# Designing a minibinder for a Nocardia lectin domain

The target is a ricin B lectin domain-containing protein from Nocardia.

Target sequence: MIVSAVAGTVVGAAPAQAEFAYWLMYNRGNGQCMTIENDPHNAVGGTARFAPCNANDRRQWWLRATTGPDTIAFSTHDLTRGKHQCIENAAGGWGLAFLGDCDSGNYKQNFTLEYVFFPDGKASTVYKAALDTRRLSVPSAAGTSYVTIRDGFANEDARMQWDQLPTP

Starting binder: QKIKINKKELQDDIDNARKIVKEGKISDKQRKKSQKKIDKLEKRFNKSNGIPDEDLTDEQEAELAEVLEGIQKIAIFIYYQQ

Predicted starting complex, target first:
Amino acid sequence: MIVSAVAGTVVGAAPAQAEFAYWLMYNRGNGQCMTIENDPHNAVGGTARFAPCNANDRRQWWLRATTGPDTIAFSTHDLTRGKHQCIENAAGGWGLAFLGDCDSGNYKQNFTLEYVFFPDGKASTVYKAALDTRRLSVPSAAGTSYVTIRDGFANEDARMQWDQLPTP
Amino acid sequence: QKIKINKKELQDDIDNARKIVKEGKISDKQRKKSQKKIDKLEKRFNKSNGIPDEDLTDEQEAELAEVLEGIQKIAIFIYYQQ
């Protein structure tokens, strides 16, 4: 990066944002953001939830960690029991986005990026679970709190369409 | 933006939860209890039978959202028992 003395304000801000790499994951279908629940009493373990977007809530901060040429994992910012958690596709038709300790060798934490382009020139990202037909999504019922992994047509179903919103 | 409920999708989720409970590596006692919970949730779901999705009231949609959350909690329970 080359920063001139005259332009040191704007140019510096853009590179600094790219260095953090944490994003809110906004769902176009329900207008909310993916989050974890940091409840130490949750003996069932963790699942991904959604809530009204709050850029100051670190439970909504996700790193799209590269795991292959066209695959990523979603890693939490904060640690749970000393480890980052990653979105995990539980095999066997569970249909929920679970959280597990991040493990680069666990393909169930990998997602392939697909893109949906809109007539207005904007785009949104769809995350297909590795070795699966299903995609990161939200359910059709308002008031439920759980992120899902489900089949559907990504360009017809806004519930599978995710936008990255900046964190502070 | 409010997501419109999709009752077919919810029925599929109920059916999937029944499959998870049937096939889960859990005790017979846990399986029977989970099946009874699903039965009660599906009974609540069935109260909206015959009503097109677009005609559901806000109260009916809230009821169906509670049904879905109950189904999801059962699936989470089975997952962590295995």
């Amino acid at each position: 990066m080359i920063v001139s003395a005259v332009a040191g304000t704007v140019v510096g801000a853009a590179p600094a944002q790219a260095e953090f790499a944490y994003w809110l994951m906004y769902n176009r279908g329900n207008g909310q953001c993916m989050t974890i629940e940091n409840d130490p009493h949750n003996a069932v373990g963790g699942t991904a939830r959604f809530a009204p977007c709050n850029a100051n809530d670190r439970r909504q901060w996700w790193l799209r960690a590269t795991t292959g040429p066209d695959t990523i994992a979603f890693s939490t910012h904060d640690l749970t029991r000393g480890k980052h958690q990653c979105i995990e596709n539980a095999a066997g038709g569970w249909g929920l986005a679970f959280l597990g300790d991040c493990d680069s060798g666990n393909y169930k934490q990998n997602f392939t990026l697909e893109y949906v382009f809109f007539p207005d020139g904007k785009a949104s990202t769809v995350y297909k679970a590795a070795l699966d037909t299903r995609r990161l999504s939200v359910p059709s019922a308002a008031g439920t709190s759980y992120v899902t992994i489900r089949d559907g047509f990504a360009n017809e179903d806004a519930r599978m369409q995710w936008d990255q919103l900046p964190t502070p | 933006q409010k997501i419109k409920i999709n009752k077919k999708e919810l029925q599929d989720d109920i059916d999937n939860a029944r499959k998870i409970v049937k096939e889960g590596k859990i005790s017979d006692k846990q399986r029977k209890k989970s099946q009874k919970k699903i039965d009660k949730l599906e009974k609540r779901f069935n109260k909206s039978n015959g009503i097109p999705d677009e005609d559901l009231t806000d109260e009916q949609e809230a009821e169906l959202a509670e049904v879905l959350e109950g189904i999801q909690k059962i699936a989470i329970f089975i997952y962590y028992q295995q």

All structures and outcomes here are computed predictions, with no experiment to confirm them.

## Candidate 1

Problem: The starting binder is the incumbent, the design to beat. Its Ala65, in helix 3, grazes target Ala141 and Ala142. Does phenylalanine in place of Ala65 affect binding?

Solution: It seems to: predicted binding weakens greatly, and the incumbent stays. No reliable bound arrangement emerges, perhaps because the rigid ring crowds this target loop.

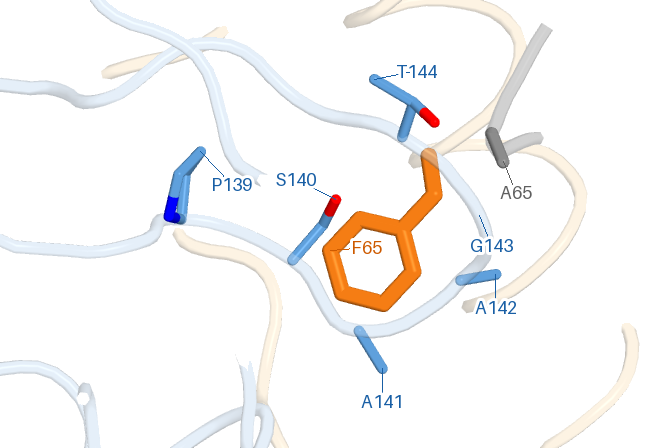
Phenylalanine in place of Ala65 near target Ala141 and Ala142, with the old side chain gray, the new orange and target residues blue. In every panel, a dashed line is a polar contact in that particular model; the text goes by what most predictions agree on, which may be fewer bonds.

## Candidate 2

Problem: The binder's loop residue Ile5 rests on target Ala141, while its Lys19, in helix 1, has no lasting partner. Tighter or looser binding with methionine in place of Ile5 and arginine in place of Lys19?

Solution: Much tighter, by prediction, and both replacements carry forward. Methionine keeps the same contact, and arginine hydrogen-bonds to the target's Gly92 backbone. That bond may explain the gain, though neither replacement is tested alone.

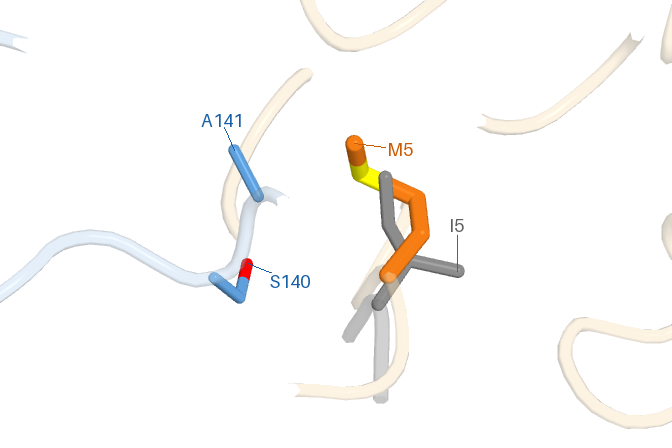
Methionine in place of Ile5, beside target Ser140 and Ala141.

## Candidate 3

Problem: Binder Asp13, in helix 1, forms a salt bridge with target Arg150, and Arg19 bonds to target Gly92. With glutamine in place of Asp13 and tyrosine in place of Arg19, should binding be worse?

Solution: Yes, it is predicted to be far worse than the incumbent's. Neutral glutamine only brushes Arg150, and tyrosine finds no stable partner. Both losses probably matter.

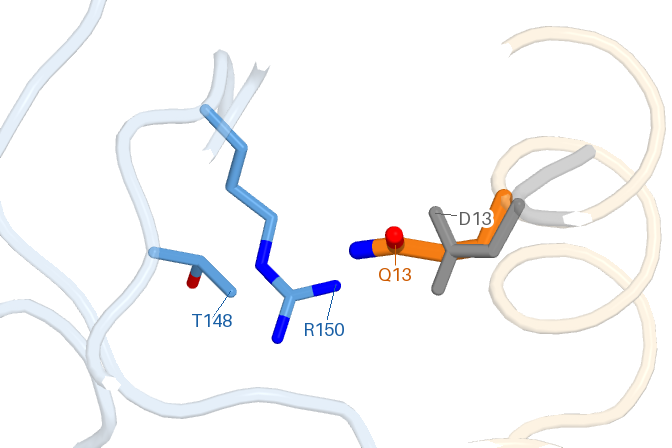
Glutamine in place of Asp13, with target Thr148 and Arg150.

## Candidate 4

Problem: Binder Ala75, in helix 3, hardly reaches target Trp94 and Leu96. Will the target be bound less tightly with leucine in place of Ala75?

Solution: No, more tightly in the prediction, making this the incumbent. Leucine settles against both residues, and its larger nonpolar side chain likely fills space that alanine leaves empty.

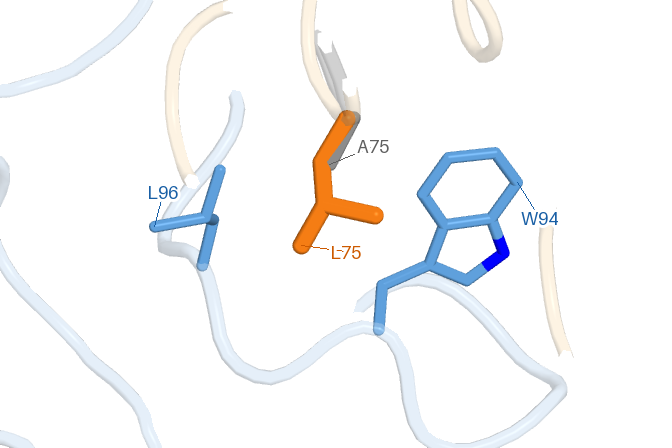
Leucine in place of Ala75, with target Trp94 and Leu96.

## Candidate 5

Problem: The binder's loop residue Lys4 skims target Ser140, and Ile20, in helix 1, leans on target Trp94. Do methionine in place of Lys4 and threonine in place of Ile20 affect binding?

Solution: They seem to: modelled binding weakens, so both are dropped. Each keeps its contact, but binder Arg19 loses its bond to target Gly92. Smaller, more polar threonine may cover Trp94 less well.

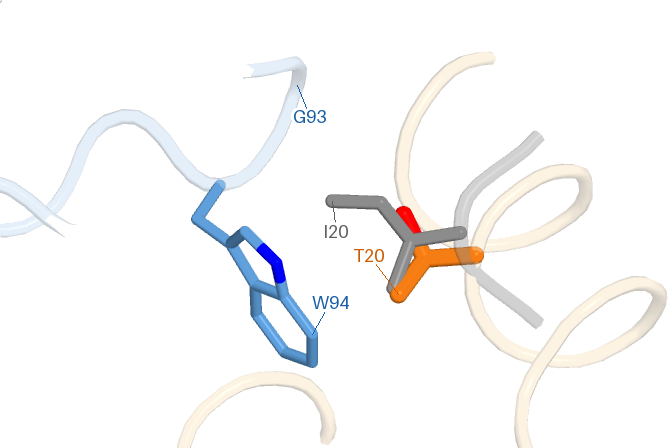
Threonine in place of Ile20, near target Gly93 and Trp94.

## Candidate 6

Problem: Binder Glu9, in helix 1, forms salt bridges with target Arg150 and Arg159 and bonds to the Ser140 backbone. Binder Tyr80, in helix 3, hydrogen-bonds to target Asn42, Gly45 and Gly46. Tighter or looser with tryptophan in place of Glu9 and threonine in place of Tyr80?

Solution: Neither, really, as computed, so the incumbent stays. Threonine merely touches Asn42. Tryptophan spreads across target Ser140, Arg150, Gly152, Phe153 and Arg159, possibly offsetting the lost polar bonds.

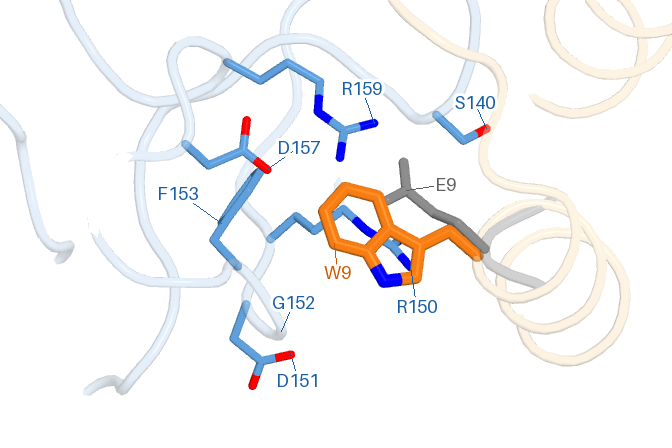
Tryptophan in place of Glu9, among target Ser140, Arg150, Phe153 and Arg159.

## Candidate 7

Problem: Binder Glu9 pairs with the two target arginines, and Tyr79, in helix 3, lies against target Trp94 and Phe98. Should glutamine in place of Glu9 and phenylalanine in place of Tyr79 bind worse?

Solution: Yes, the prediction falls below the incumbent. Phenylalanine keeps both aromatic contacts and adds target Ala90. Glutamine bonds to the target's Gly152 backbone but forfeits the salt bridges, the likelier cost.

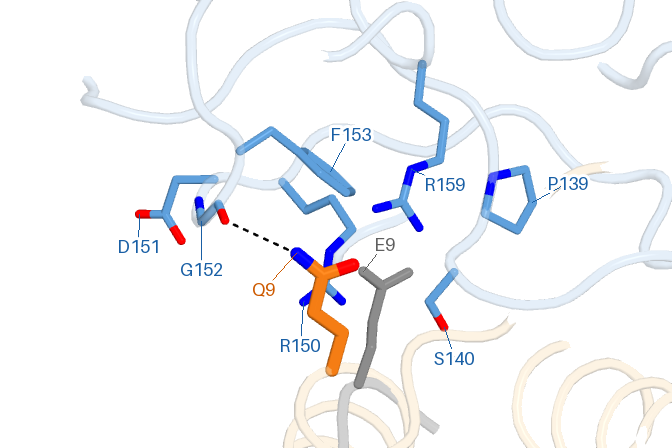
Glutamine in place of Glu9, with target Arg150, Gly152 and Arg159.

## Candidate 8

Problem: Binder Asn16, in helix 1, bonds to the target's Gly93 backbone, while Tyr79 meets target Trp94 and Phe98. Will the target be held less tightly with serine in place of Asn16 and valine in place of Tyr79?

Solution: Yes, far less tightly by prediction, and the candidate is discarded. It has no dependable placement on the target. Either shorter side chain might fail to reach its partners.

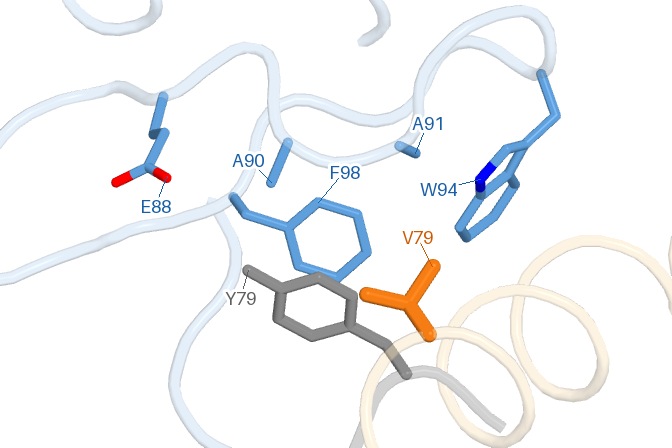
Valine in place of Tyr79, near target Ala90, Trp94 and Phe98.

## Candidate 9

Problem: Binder Asp13 pairs with target Arg150, and Ala65 grazes target Ala141 and Ala142. Do threonine in place of Asp13 and leucine in place of Ala65 affect binding?

Solution: They seem to: computed binding weakens, and the incumbent stands. Leucine fits along target Ala141 to Thr144, so some extra bulk appears possible. Threonine scarcely meets Arg150, and the missing salt bridge probably outweighs any gain.

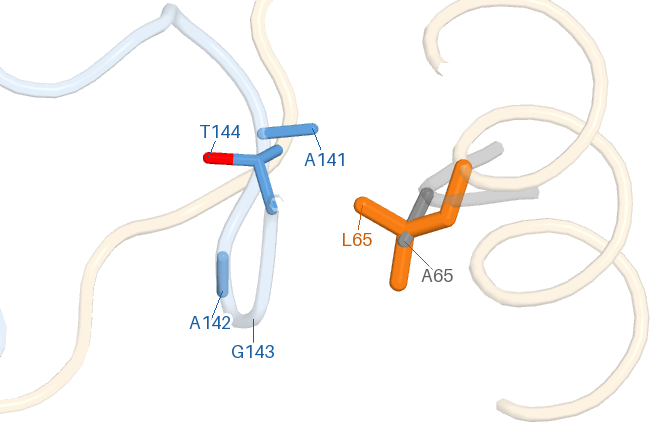
Leucine in place of Ala65, along target Ala141 to Thr144.

## Candidate 10

Problem: Binder Glu9 engages target Arg150 and Arg159, and Ile78, in helix 3, touches target Trp94. Tighter or looser with tyrosine in place of Glu9 and methionine in place of Ile78?

Solution: Much looser, by prediction, so neither is kept. Methionine still touches Trp94. Tyrosine contacts target Arg150, Gly152 and Phe153 without salt bridges. Unlike tryptophan it misses Ser140 and Arg159, so it may compensate less, though the accompanying replacements differ too.

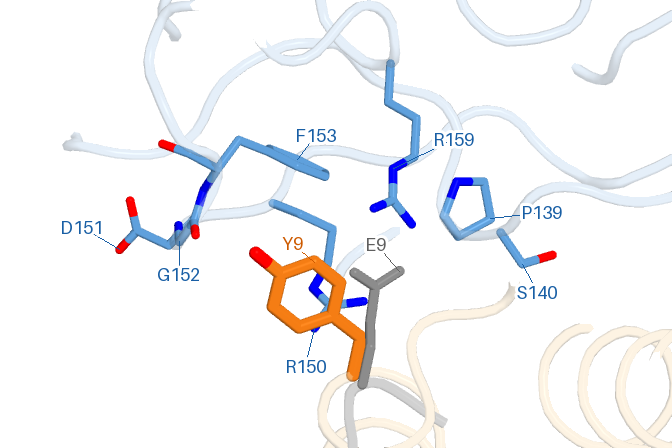
Tyrosine in place of Glu9, with target Arg150, Gly152 and Phe153.

## Candidate 11

Problem: Binder Asp13 pairs with target Arg150, and Lys73, in helix 3, lightly touches target Tyr146. Should glutamine in place of Asp13 and leucine in place of Lys73 bind worse?

Solution: Yes, far worse in the model, leaving the incumbent unchanged. Leucine nestles against Tyr146, but glutamine only brushes target Ser140. Every candidate lacking Asp13 has declined, suggesting that its charge matters.

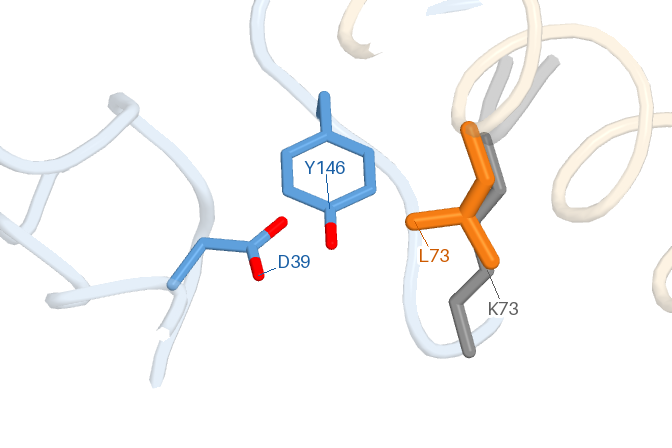
Leucine in place of Lys73, with target Asp39 and Tyr146.

## Candidate 12

Problem: Binder Gln72, in helix 3, contacts target Leu96 and Tyr146 and bonds to the latter's backbone. Will the target be bound less tightly with alanine in place of Gln72?

Solution: Yes, less tightly as modelled, so glutamine stays. Alanine still touches both residues, but its methyl group cannot hydrogen-bond and offers less surface, which likely explains the decline.

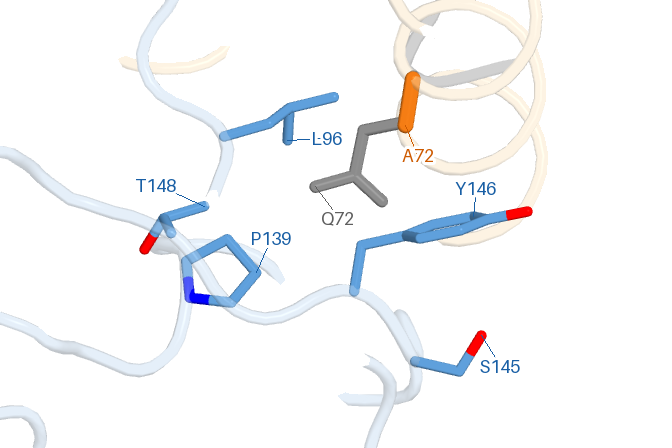
Alanine in place of Gln72, between target Leu96 and Tyr146.

## Candidate 13

Problem: The binder's loop residue Ile3 sits against target Gly29, Asn30, Val138, Ser140 and Arg159. Its Glu66, in helix 3, has no regular partner. Do leucine in place of Ile3 and lysine in place of Glu66 affect binding?

Solution: They seem to: predicted binding improves, and both join the incumbent. Leucine keeps those contacts except Val138, and lysine finds no steady partner. The contacts do not explain the gain.

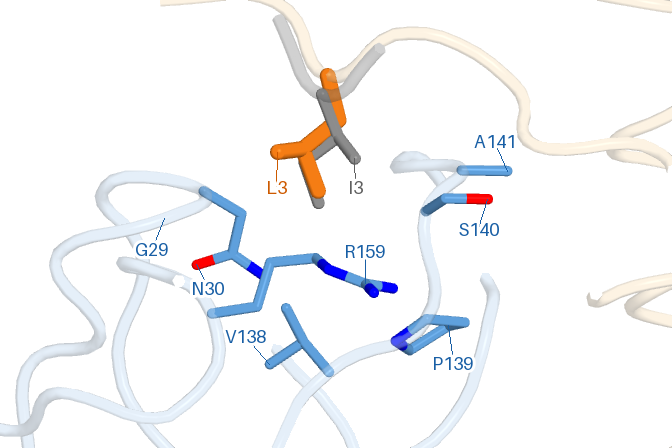
Leucine in place of Ile3, among target Gly29, Asn30, Ser140 and Arg159.

## Candidate 14

Problem: In helix 3, binder Glu69 hydrogen-bonds to target Thr144, and Gln72 to the target's Tyr146 backbone. Tighter or looser with leucine in place of Glu69 and tyrosine in place of Gln72?

Solution: Neither, really, by prediction, and the incumbent remains. Leucine meets target Ser145 and Tyr146, while tyrosine covers target Leu96, Pro139, Tyr146 and Thr148. Broader packing may balance the lost hydrogen bonds.

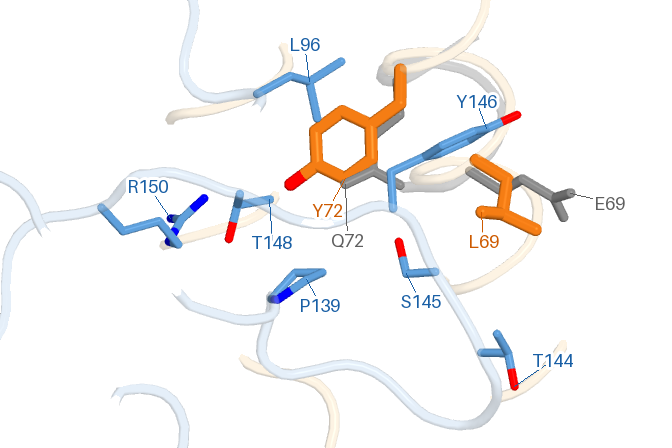
Leucine in place of Glu69 and tyrosine in place of Gln72, near target Leu96, Pro139 and Tyr146.

## Candidate 15

Problem: Binder Leu3 touches target Gly29, Asn30, Ser140 and Arg159, and Arg19 now bonds to the backbone of target Gly92 and Gly93. Should isoleucine in place of Leu3 and lysine in place of Arg19 bind worse?

Solution: Yes, worse than the incumbent as computed, so both are dropped. Isoleucine regains target Val138, but lysine holds no lasting contact. Arginine's longer reach and multiple hydrogen-bond donors probably suit this loop, though position 3 may also contribute.

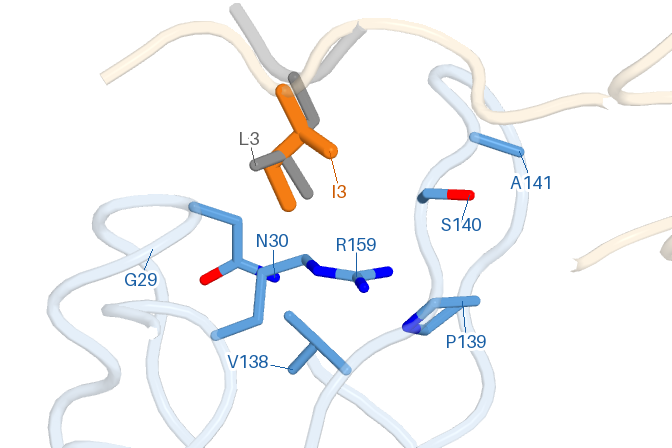
Isoleucine in place of Leu3, near target Gly29, Asn30 and Val138.

## Candidate 16

Problem: Binder Leu75 rests against target Trp94 and Leu96. Will the target be bound less tightly with aspartate in place of Leu75?

Solution: Yes, far less tightly by prediction, so leucine stays. Aspartate touches only Leu96, and placing a charge against this nonpolar patch is probably costly.

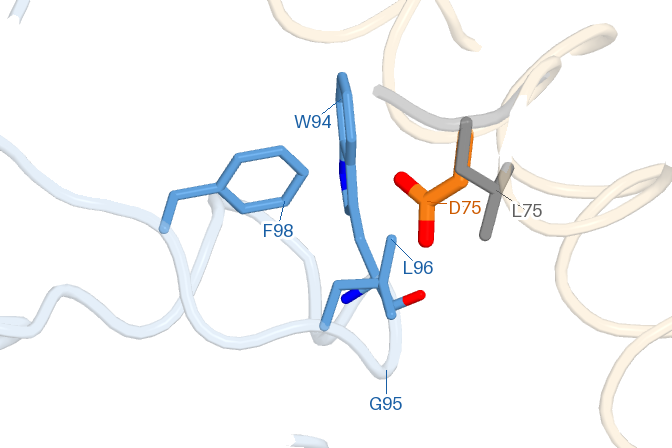
Aspartate in place of Leu75, with target Trp94 and Leu96.

## What the target wants

Candidate 13 is the best overall, predicted to bind far better than the starting design. It carries the replacements Leu3, Met5, Arg19, Lys66 and Leu75.

Final binder: QKLKMNKKELQDDIDNARRIVKEGKISDKQRKKSQKKIDKLEKRFNKSNGIPDEDLTDEQEAELAKVLEGIQKILIFIYYQQ

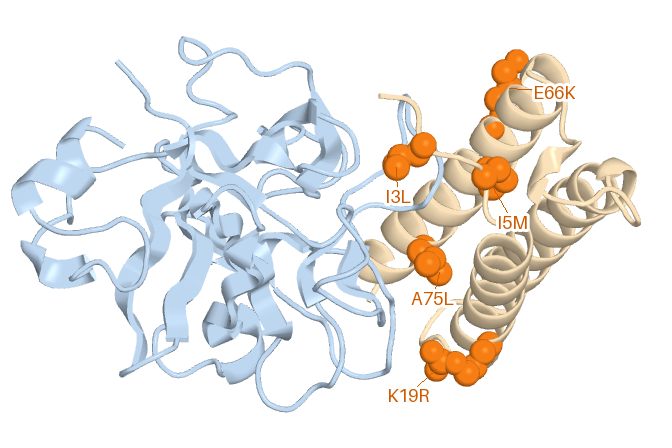
The final complex, with the target pale blue, the binder pale orange and side chains differing from the start as orange spheres.

The predictions favor nonpolar cover for target Trp94, Leu96, Phe98 and Tyr146. The clearest case is leucine at binder position 75, supported by Ile20, Ile76, Ile78 and an aromatic ring at 79.

They also favor acids at binder positions 9 and 13, facing target Arg150 and Arg159, although tryptophan at 9 is tolerated in one pairing. Binder Asn16, Arg19 and Gln72 supply hydrogen bonds to the target's backbone, and tyrosine at 72 is tolerated alongside leucine at 69.

On the binder, the predictions argue against phenylalanine at 65, alanine at 72 and aspartate at 75. Less directly, since those replacements come in pairs, they argue against giving up Asp13 or Arg19, or shortening positions 16 and 79 together.